Designing a nanobody against a PaaI family thioesterase

The target is a PaaI family thioesterase from Brevibacterium, possibly just one domain of it: MIRKYRPVHGGAHVVIAESLASLHSYFISGRPVVGVDLNATHVRAAKDGHVHATATLNHHGRTMINHEVRMTDDEGRLLSIVRITNMVLGAKR

The starting nanobody, numbered sequentially along its chain rather than by an antibody scheme: EVQLVESGGGLVQAGESLRLSCAASGSISGIKVAGWYRQPPGKQREGVAAINIDGLIIYAESVKGRFAISKANAKNTVYLQMNSLRPEDTAVYYCKVARGGRNYWGQGTQVTVSS

Here is the predicted structure of the unmutated complex.
Amino acid sequence: MIRKYRPVHGGAHVVIAESLASLHSYFISGRPVVGVDLNATHVRAAKDGHVHATATLNHHGRTMINHEVRMTDDEGRLLSIVRITNMVLGAKR
Amino acid sequence: EVQLVESGGGLVQAGESLRLSCAASGSISGIKVAGWYRQPPGKQREGVAAINIDGLIIYAESVKGRFAISKANAKNTVYLQMNSLRPEDTAVYYCKVARGGRNYWGQGTQVTVSS
Repeated sequence: MIRKYRPVHGGAHVVIAESLASLHSYFISGRPVVGVDLNATHVRAAKDGHVHATATLNHHGRTMINHEVRMTDDEGRLLSIVRITNMVLGAKR
Repeated sequence: EVQLVESGGGLVQAGESLRLSCAASGSISGIKVAGWYRQPPGKQREGVAAINIDGLIIYAESVKGRFAISKANAKNTVYLQMNSLRPEDTAVYYCKVARGGRNYWGQGTQVTVSS
């Protein structure tokens, strides 16, 4: 899934990516989630234009959901990669 | 406490539109996510669309481009605009909000799309 954002510094990339991953985790699990792990690599500074965030679902377990979010510029160049693990609250074994 | 009331369901023909409303009673401040789910006849409940406090939106692939979720914070209301309806969209539609680690569900509104 893809969302467009204004140019922002790398710390904002993490906030955007976690929000997108958490919303998708909530959507597919139907339950509240919490972030339990996050890893970010910032490889290019953002310039003018928009930042595009694309979330890919890597794993959808009963209790753990993992996404990779790629942040790209208007030319498709990679700015950041963020991986997020959410835990589904109240999931039964 | 949050109580949710859905409205706007009904019987329509394929290709027509409906707009669902979900009015929340009580304060909706602190609502992190609001969304719409549906339960087709004889099937399990499935997600349709969700919107978070920052306005980030997600759709099920089957409704993308046809349905639009929105909210009016001043009216404590979440909407689902459903365009180009198909018989497969027939279901009971439920509003859902998440606040304080809890989910709150509405009672549901029936949408029936005839061919």

All structures here are predicted, and each mutation's effect comes from comparing computed interface scores, not from measurement.

Step 1. Problem: With the starting design as the reference, what does Y59L in CDR2 do? Solution: The score is essentially unchanged, so the reference stays. Binder Y59 only grazes target F27, and leucine makes no lasting contact. Elsewhere, binder Y37 gains a hydrogen bond to the backbone of target F27 and binder I58 meets target L20, without net benefit.

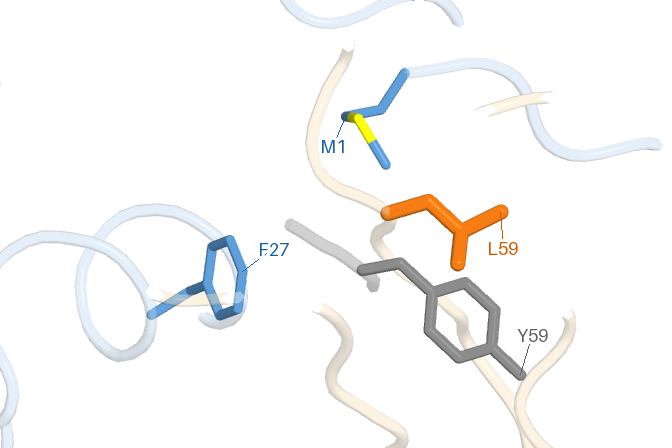
Y59L near target M1 and F27, with the old side chain gray, the new one orange and target residues blue. Throughout, dashed lines are the polar contacts of just the one model drawn; the text counts only contacts that most of the models share.

Step 2. Problem: How does the nanobody fare with N52Y in CDR2 and N103L in CDR3? Solution: The pair is a predicted loss and is dropped. Binder N52 lightly touches target S19 and L23, while binder N103 hydrogen-bonds to the backbone of target G30 and rests against P32. Leucine's side chain cannot make that bond, and tyrosine adds bulk. The variant cannot be placed reliably, however, and neither mutation can be singled out.

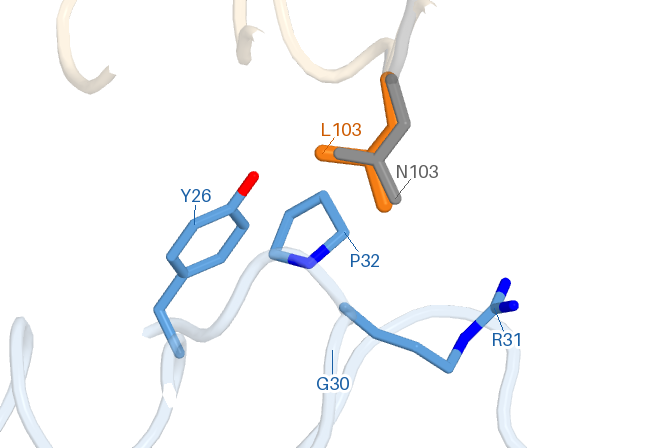
N103L, laid onto the earlier design's pose, with target Y26, G30, R31 and P32.

Step 3. Problem: What follows from I58S in CDR2? Solution: The variant is inferior by the score and is set aside. Binder I58 lies against target M1 and the helical residues L23, H24 and F27, a largely hydrophobic patch. Small, polar serine would probably leave that patch poorly covered, although the model offers no trustworthy pose to confirm it.

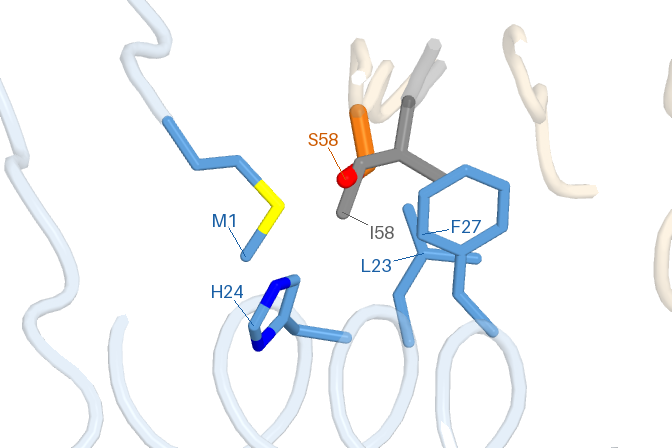
I58S with target M1, L23, H24 and F27.

Step 4. Problem: What happens when N52G and I58F are made together in CDR2? Solution: The combination is computed to be unfavorable, and the reference stands. Glycine removes the side chain that brushes target S19 and L23. Phenylalanine keeps binder position 58 hydrophobic, but its rigid ring may fit poorly between target L23, H24 and F27. The pose is uncertain, and either mutation could be responsible.

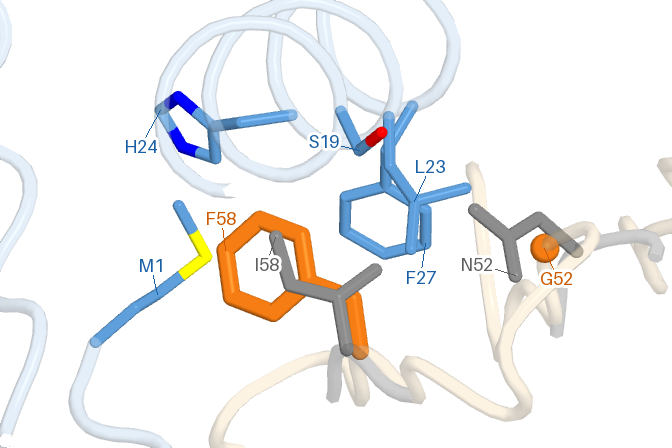
I58F and N52G with target M1, S19, L23, H24 and F27.

Step 5. Problem: What is the effect of V33Y in CDR1 combined with I58W? Solution: This variant is expected to be a weaker binder and is not kept. Binder V33 sits against target L23 and Y26, along the same helix that binder I58 covers. Replacing both compact side chains with large aromatics may crowd that helix, but no dependable pose shows whether one or both are at fault.

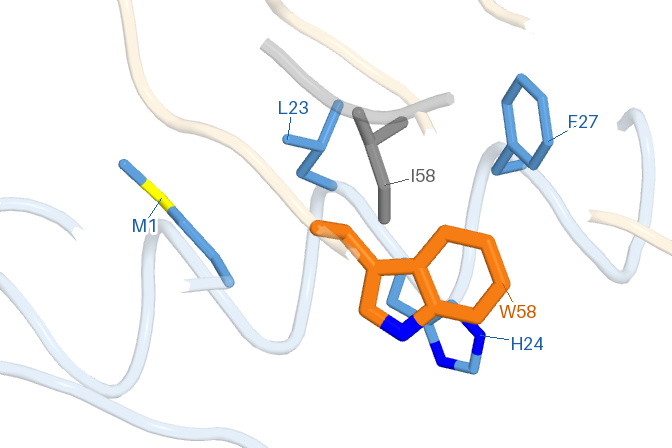
I58W with target M1, L23, H24 and F27.

Step 6. Problem: How do A98T and N103D, both in CDR3, compare with the reference? Solution: They come out about level, and neither is adopted. Binder A98 originally rests on target Y26, and binder N103 engages target G30 and P32. In their place, T98 and D103 each hydrogen-bond to target Y26. The new bonds seem only to make up for the contacts they replace.

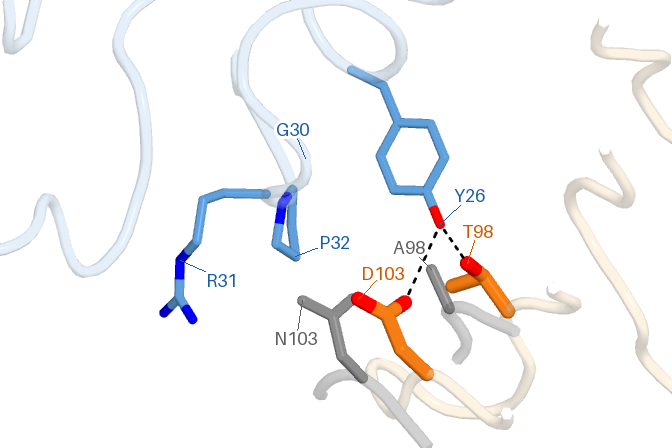
N103D and A98T with target Y26, G30, R31 and P32.

Step 7. Problem: What does G101R do in CDR3? Solution: It is a predicted gain and becomes the new reference. Binder G101, with no side chain, scarcely reaches target P32, whereas arginine lies against L89 in a target loop. Arginine has a hydrocarbon stretch beneath its charged tip, so the benefit plausibly comes from added packing.

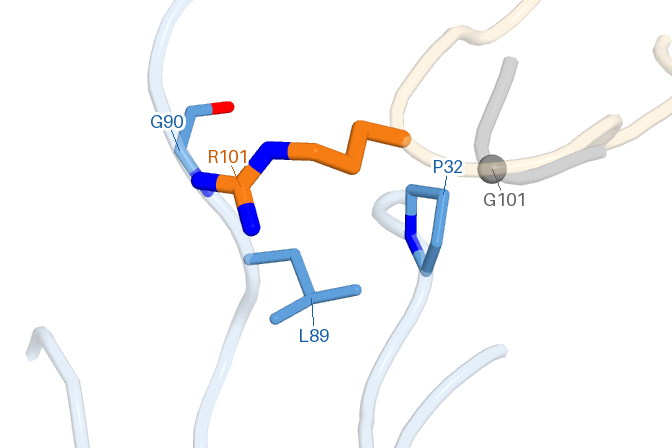
G101R with target P32, L89 and G90.

Step 8. Problem: With R101 now in the binder, how does I58S fare? Solution: The predicted loss is large, and the reference is retained. Serine again replaces the isoleucine covering target M1, L23, H24 and F27, and again the complex cannot be modelled with confidence. The extra CDR3 contact apparently cannot stand in for hydrophobic packing at binder position 58.

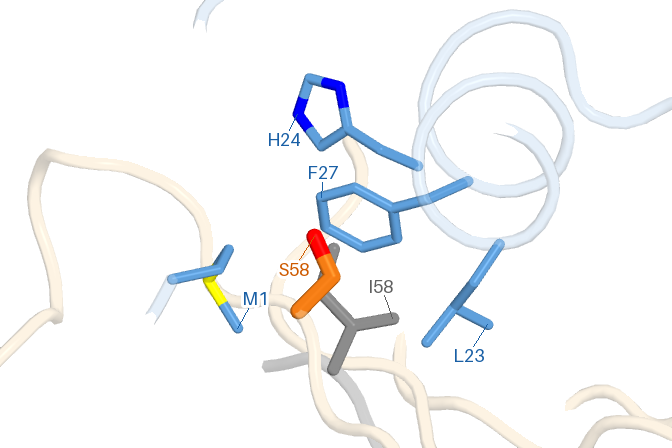
I58S in the R101 background, with target M1, L23, H24 and F27.

Step 9. Problem: What comes of N52T on its own? Solution: It is inferior by the score, so asparagine stays. Yet threonine settles against target L23, which binder N52 only skims, and binder A60 picks up target F27. These contacts do not explain the loss, a reminder that more contact need not mean a better design.

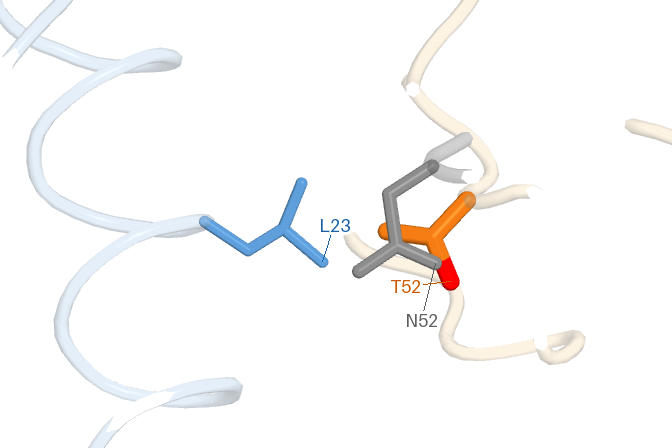
N52T with target L23.

Step 10. Problem: What results from L56P in CDR2 together with V97I in CDR3? Solution: The variant is computed to be strongly unfavorable and is discarded. Binder L56 spans target R3, on a strand, and the helical S19, L20 and L23, while binder V97 hardly meets target Y26. Proline shortens the side chain's reach and constrains the backbone, making it the likelier cause. That remains an inference, since the mutations come together and the pose is unreliable.

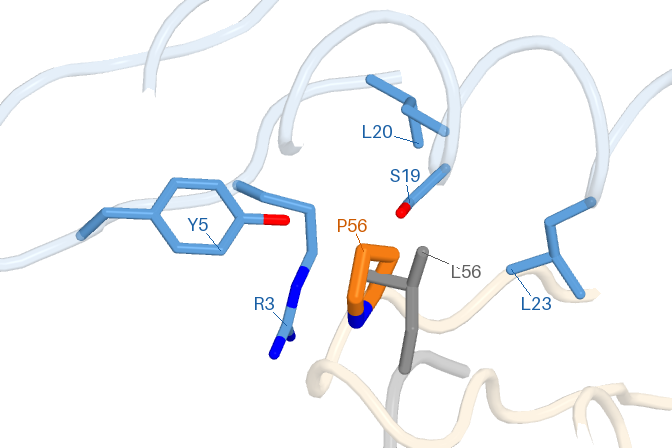
L56P with target R3, Y5, S19, L20 and L23.

Step 11. Problem: What does N103D do without a partner mutation? Solution: The score barely moves, and the reference is unchanged. Binder N103 hydrogen-bonds to the backbone of target G30, whereas aspartate rests against target P32 instead. That particular hydrogen bond therefore looks replaceable.

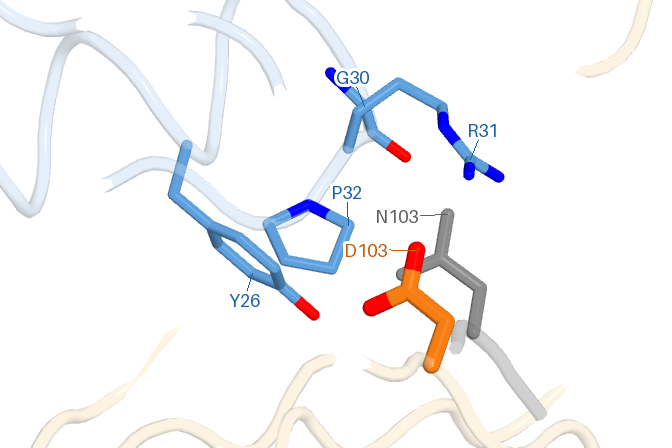
N103D with target Y26, G30, R31 and P32.

Step 12. Problem: How does Y59V in CDR2 affect the design? Solution: It is computed to be neutral and is not carried forward. Tyrosine and valine both make only glancing contact with target F27. Taken with Y59L, this suggests that binder position 59 contributes little to the interface.

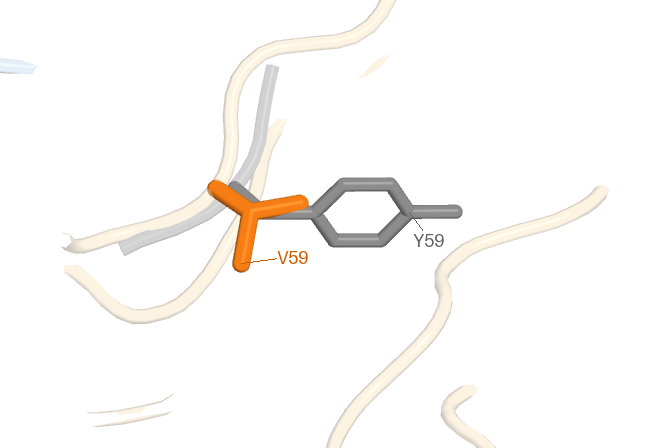
Y59V, with no target residue close enough to be drawn.

Step 13. Problem: What is the result of A98L in CDR3? Solution: The variant is far superior by the score and takes over as the reference. Binder A98 touches target Y26, but leucine reaches both Y26 and P32. Binder V33 and N52 also gain packing against target L23, and binder A50 against target F27, while binder K96 gives up its packing with target Y26. Leucine probably fills nonpolar space between the tyrosine and proline rings that alanine is too short to occupy.

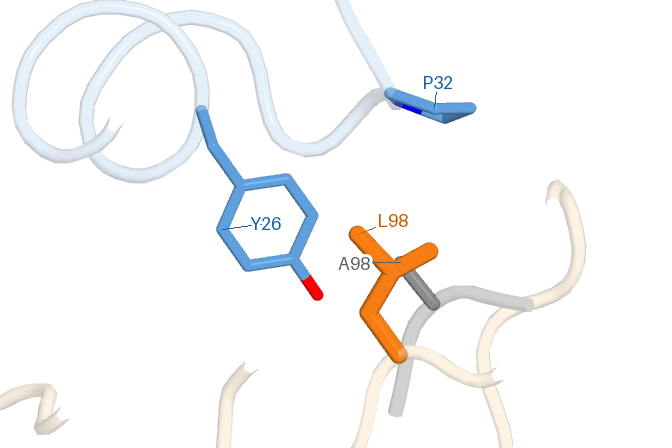
A98L with target Y26 and P32.

Step 14. Problem: What do D54L and I58V, both in CDR2, do together? Solution: The variant is expected to be a stronger binder, and both mutations join R101 and L98 in the reference. Binder position 54 only brushes target S19, whether it holds aspartate or leucine. Binder V58 keeps isoleucine's contacts with target M1, L23, H24 and F27, consistent with its similar branched, nonpolar shape. The contacts do not account for the gain, and neither mutation can be credited alone.

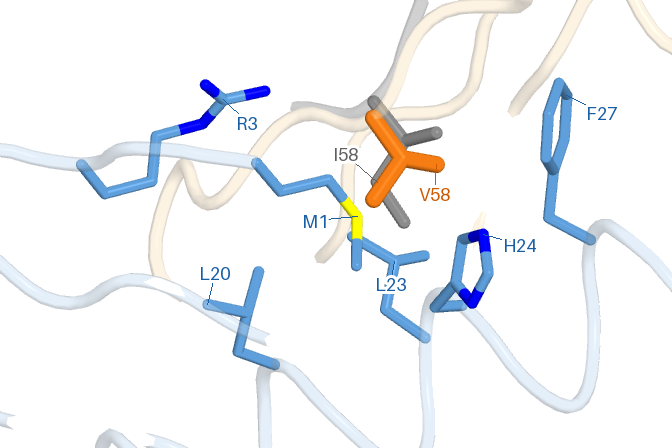
I58V with target M1, R3, L20, L23, H24 and F27.

Step 15. Problem: What happens with R101L in CDR3? Solution: There is no clear predicted change, so arginine remains. Binder R101 lies against target L89, while leucine leans on target P32 instead. A positive charge thus seems unnecessary here, and packing against either loop residue appears to serve.

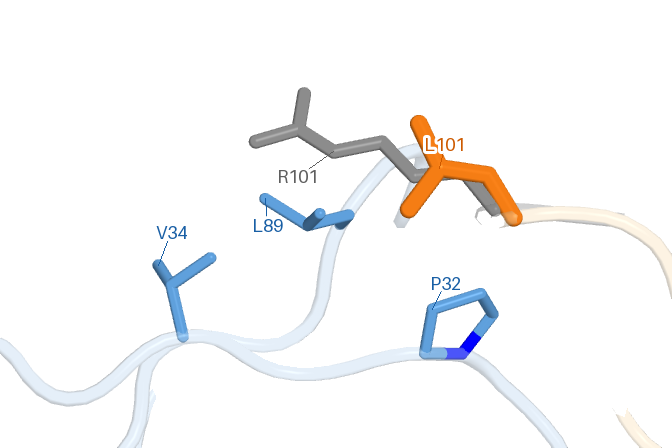
R101L with target P32, V34 and L89.

Step 16. Problem: How does V33I in CDR1 compare with the reference? Solution: The two are about even by the score, and valine is kept. Both side chains contact target L23 and Y26. Isoleucine's extra carbon seems to be accommodated without adding anything useful.

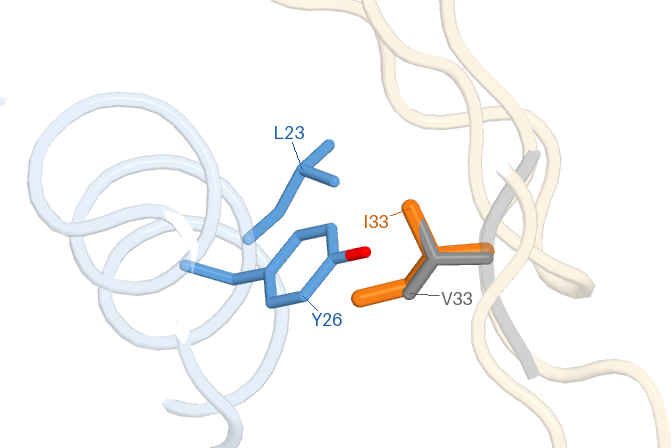
V33I with target L23 and Y26.

Step 17. Problem: What does L98R do in CDR3? Solution: It is a predicted loss, and leucine stays. Arginine keeps the contact with target Y26 but loses P32. Binder K96 gains a hydrogen bond to target Y26, while binder N103 loses its bond to the backbone of target G30. A long, charged side chain probably fills this space less well than leucine does.

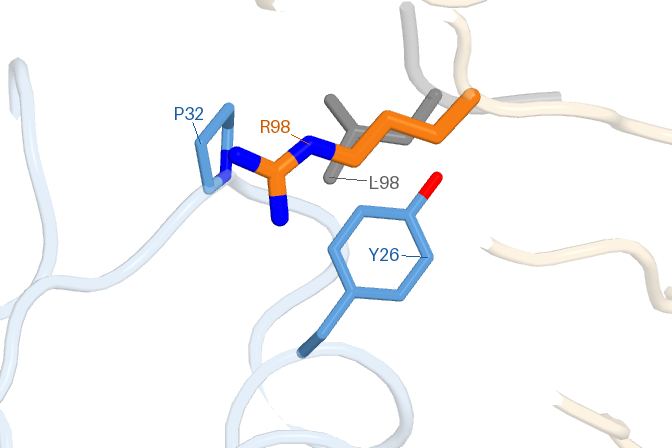
L98R with target Y26 and P32.

The best design overall is the one from step 14, carrying D54L, I58V, A98L and G101R. It is far superior to the start by the score, and its interface is predicted with confidence.

Its sequence is: EVQLVESGGGLVQAGESLRLSCAASGSISGIKVAGWYRQPPGKQREGVAAINILGLIVYAESVKGRFAISKANAKNTVYLQMNSLRPEDTAVYYCKVLRGRRNYWGQGTQVTVSS

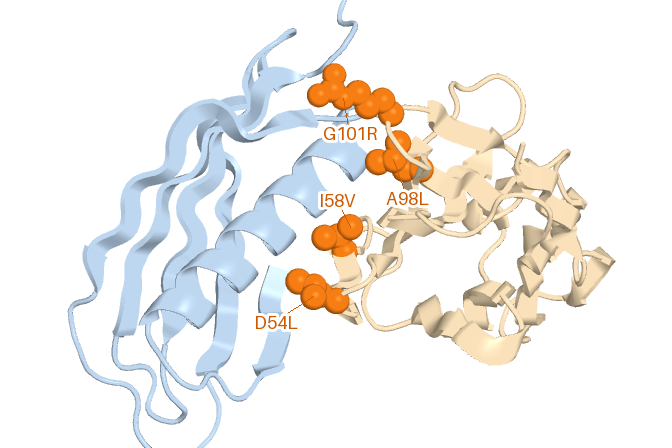
The whole final complex, with the target pale blue, the binder pale orange and the side chains that differ from the start as orange spheres.

For this target, the predictions favor aliphatic side chains along the helical surface formed by its L20, L23, H24, Y26 and F27. Binder position 58 suits valine or isoleucine, and position 33 accepts either. Binder L56 extends the contact to target R3, S19 and L20. In CDR3, the predictions favor leucine at 98, bridging target Y26 and P32, and a side chain at 101 that reaches target L89 or P32, as arginine or leucine does. Binder K96 and N103 hydrogen-bond to the backbone of target G30, and N103 also to target Y26, though aspartate is tolerated at 103. Binder position 59 is permissive, and L54 has support only alongside V58.

The predictions argue against serine at binder position 58, threonine at 52 and arginine in place of L98. More tentatively, because they appear only in paired mutations, they also disfavor aromatics at 33 and 58, tyrosine or glycine at 52, leucine at 103 and proline at 56.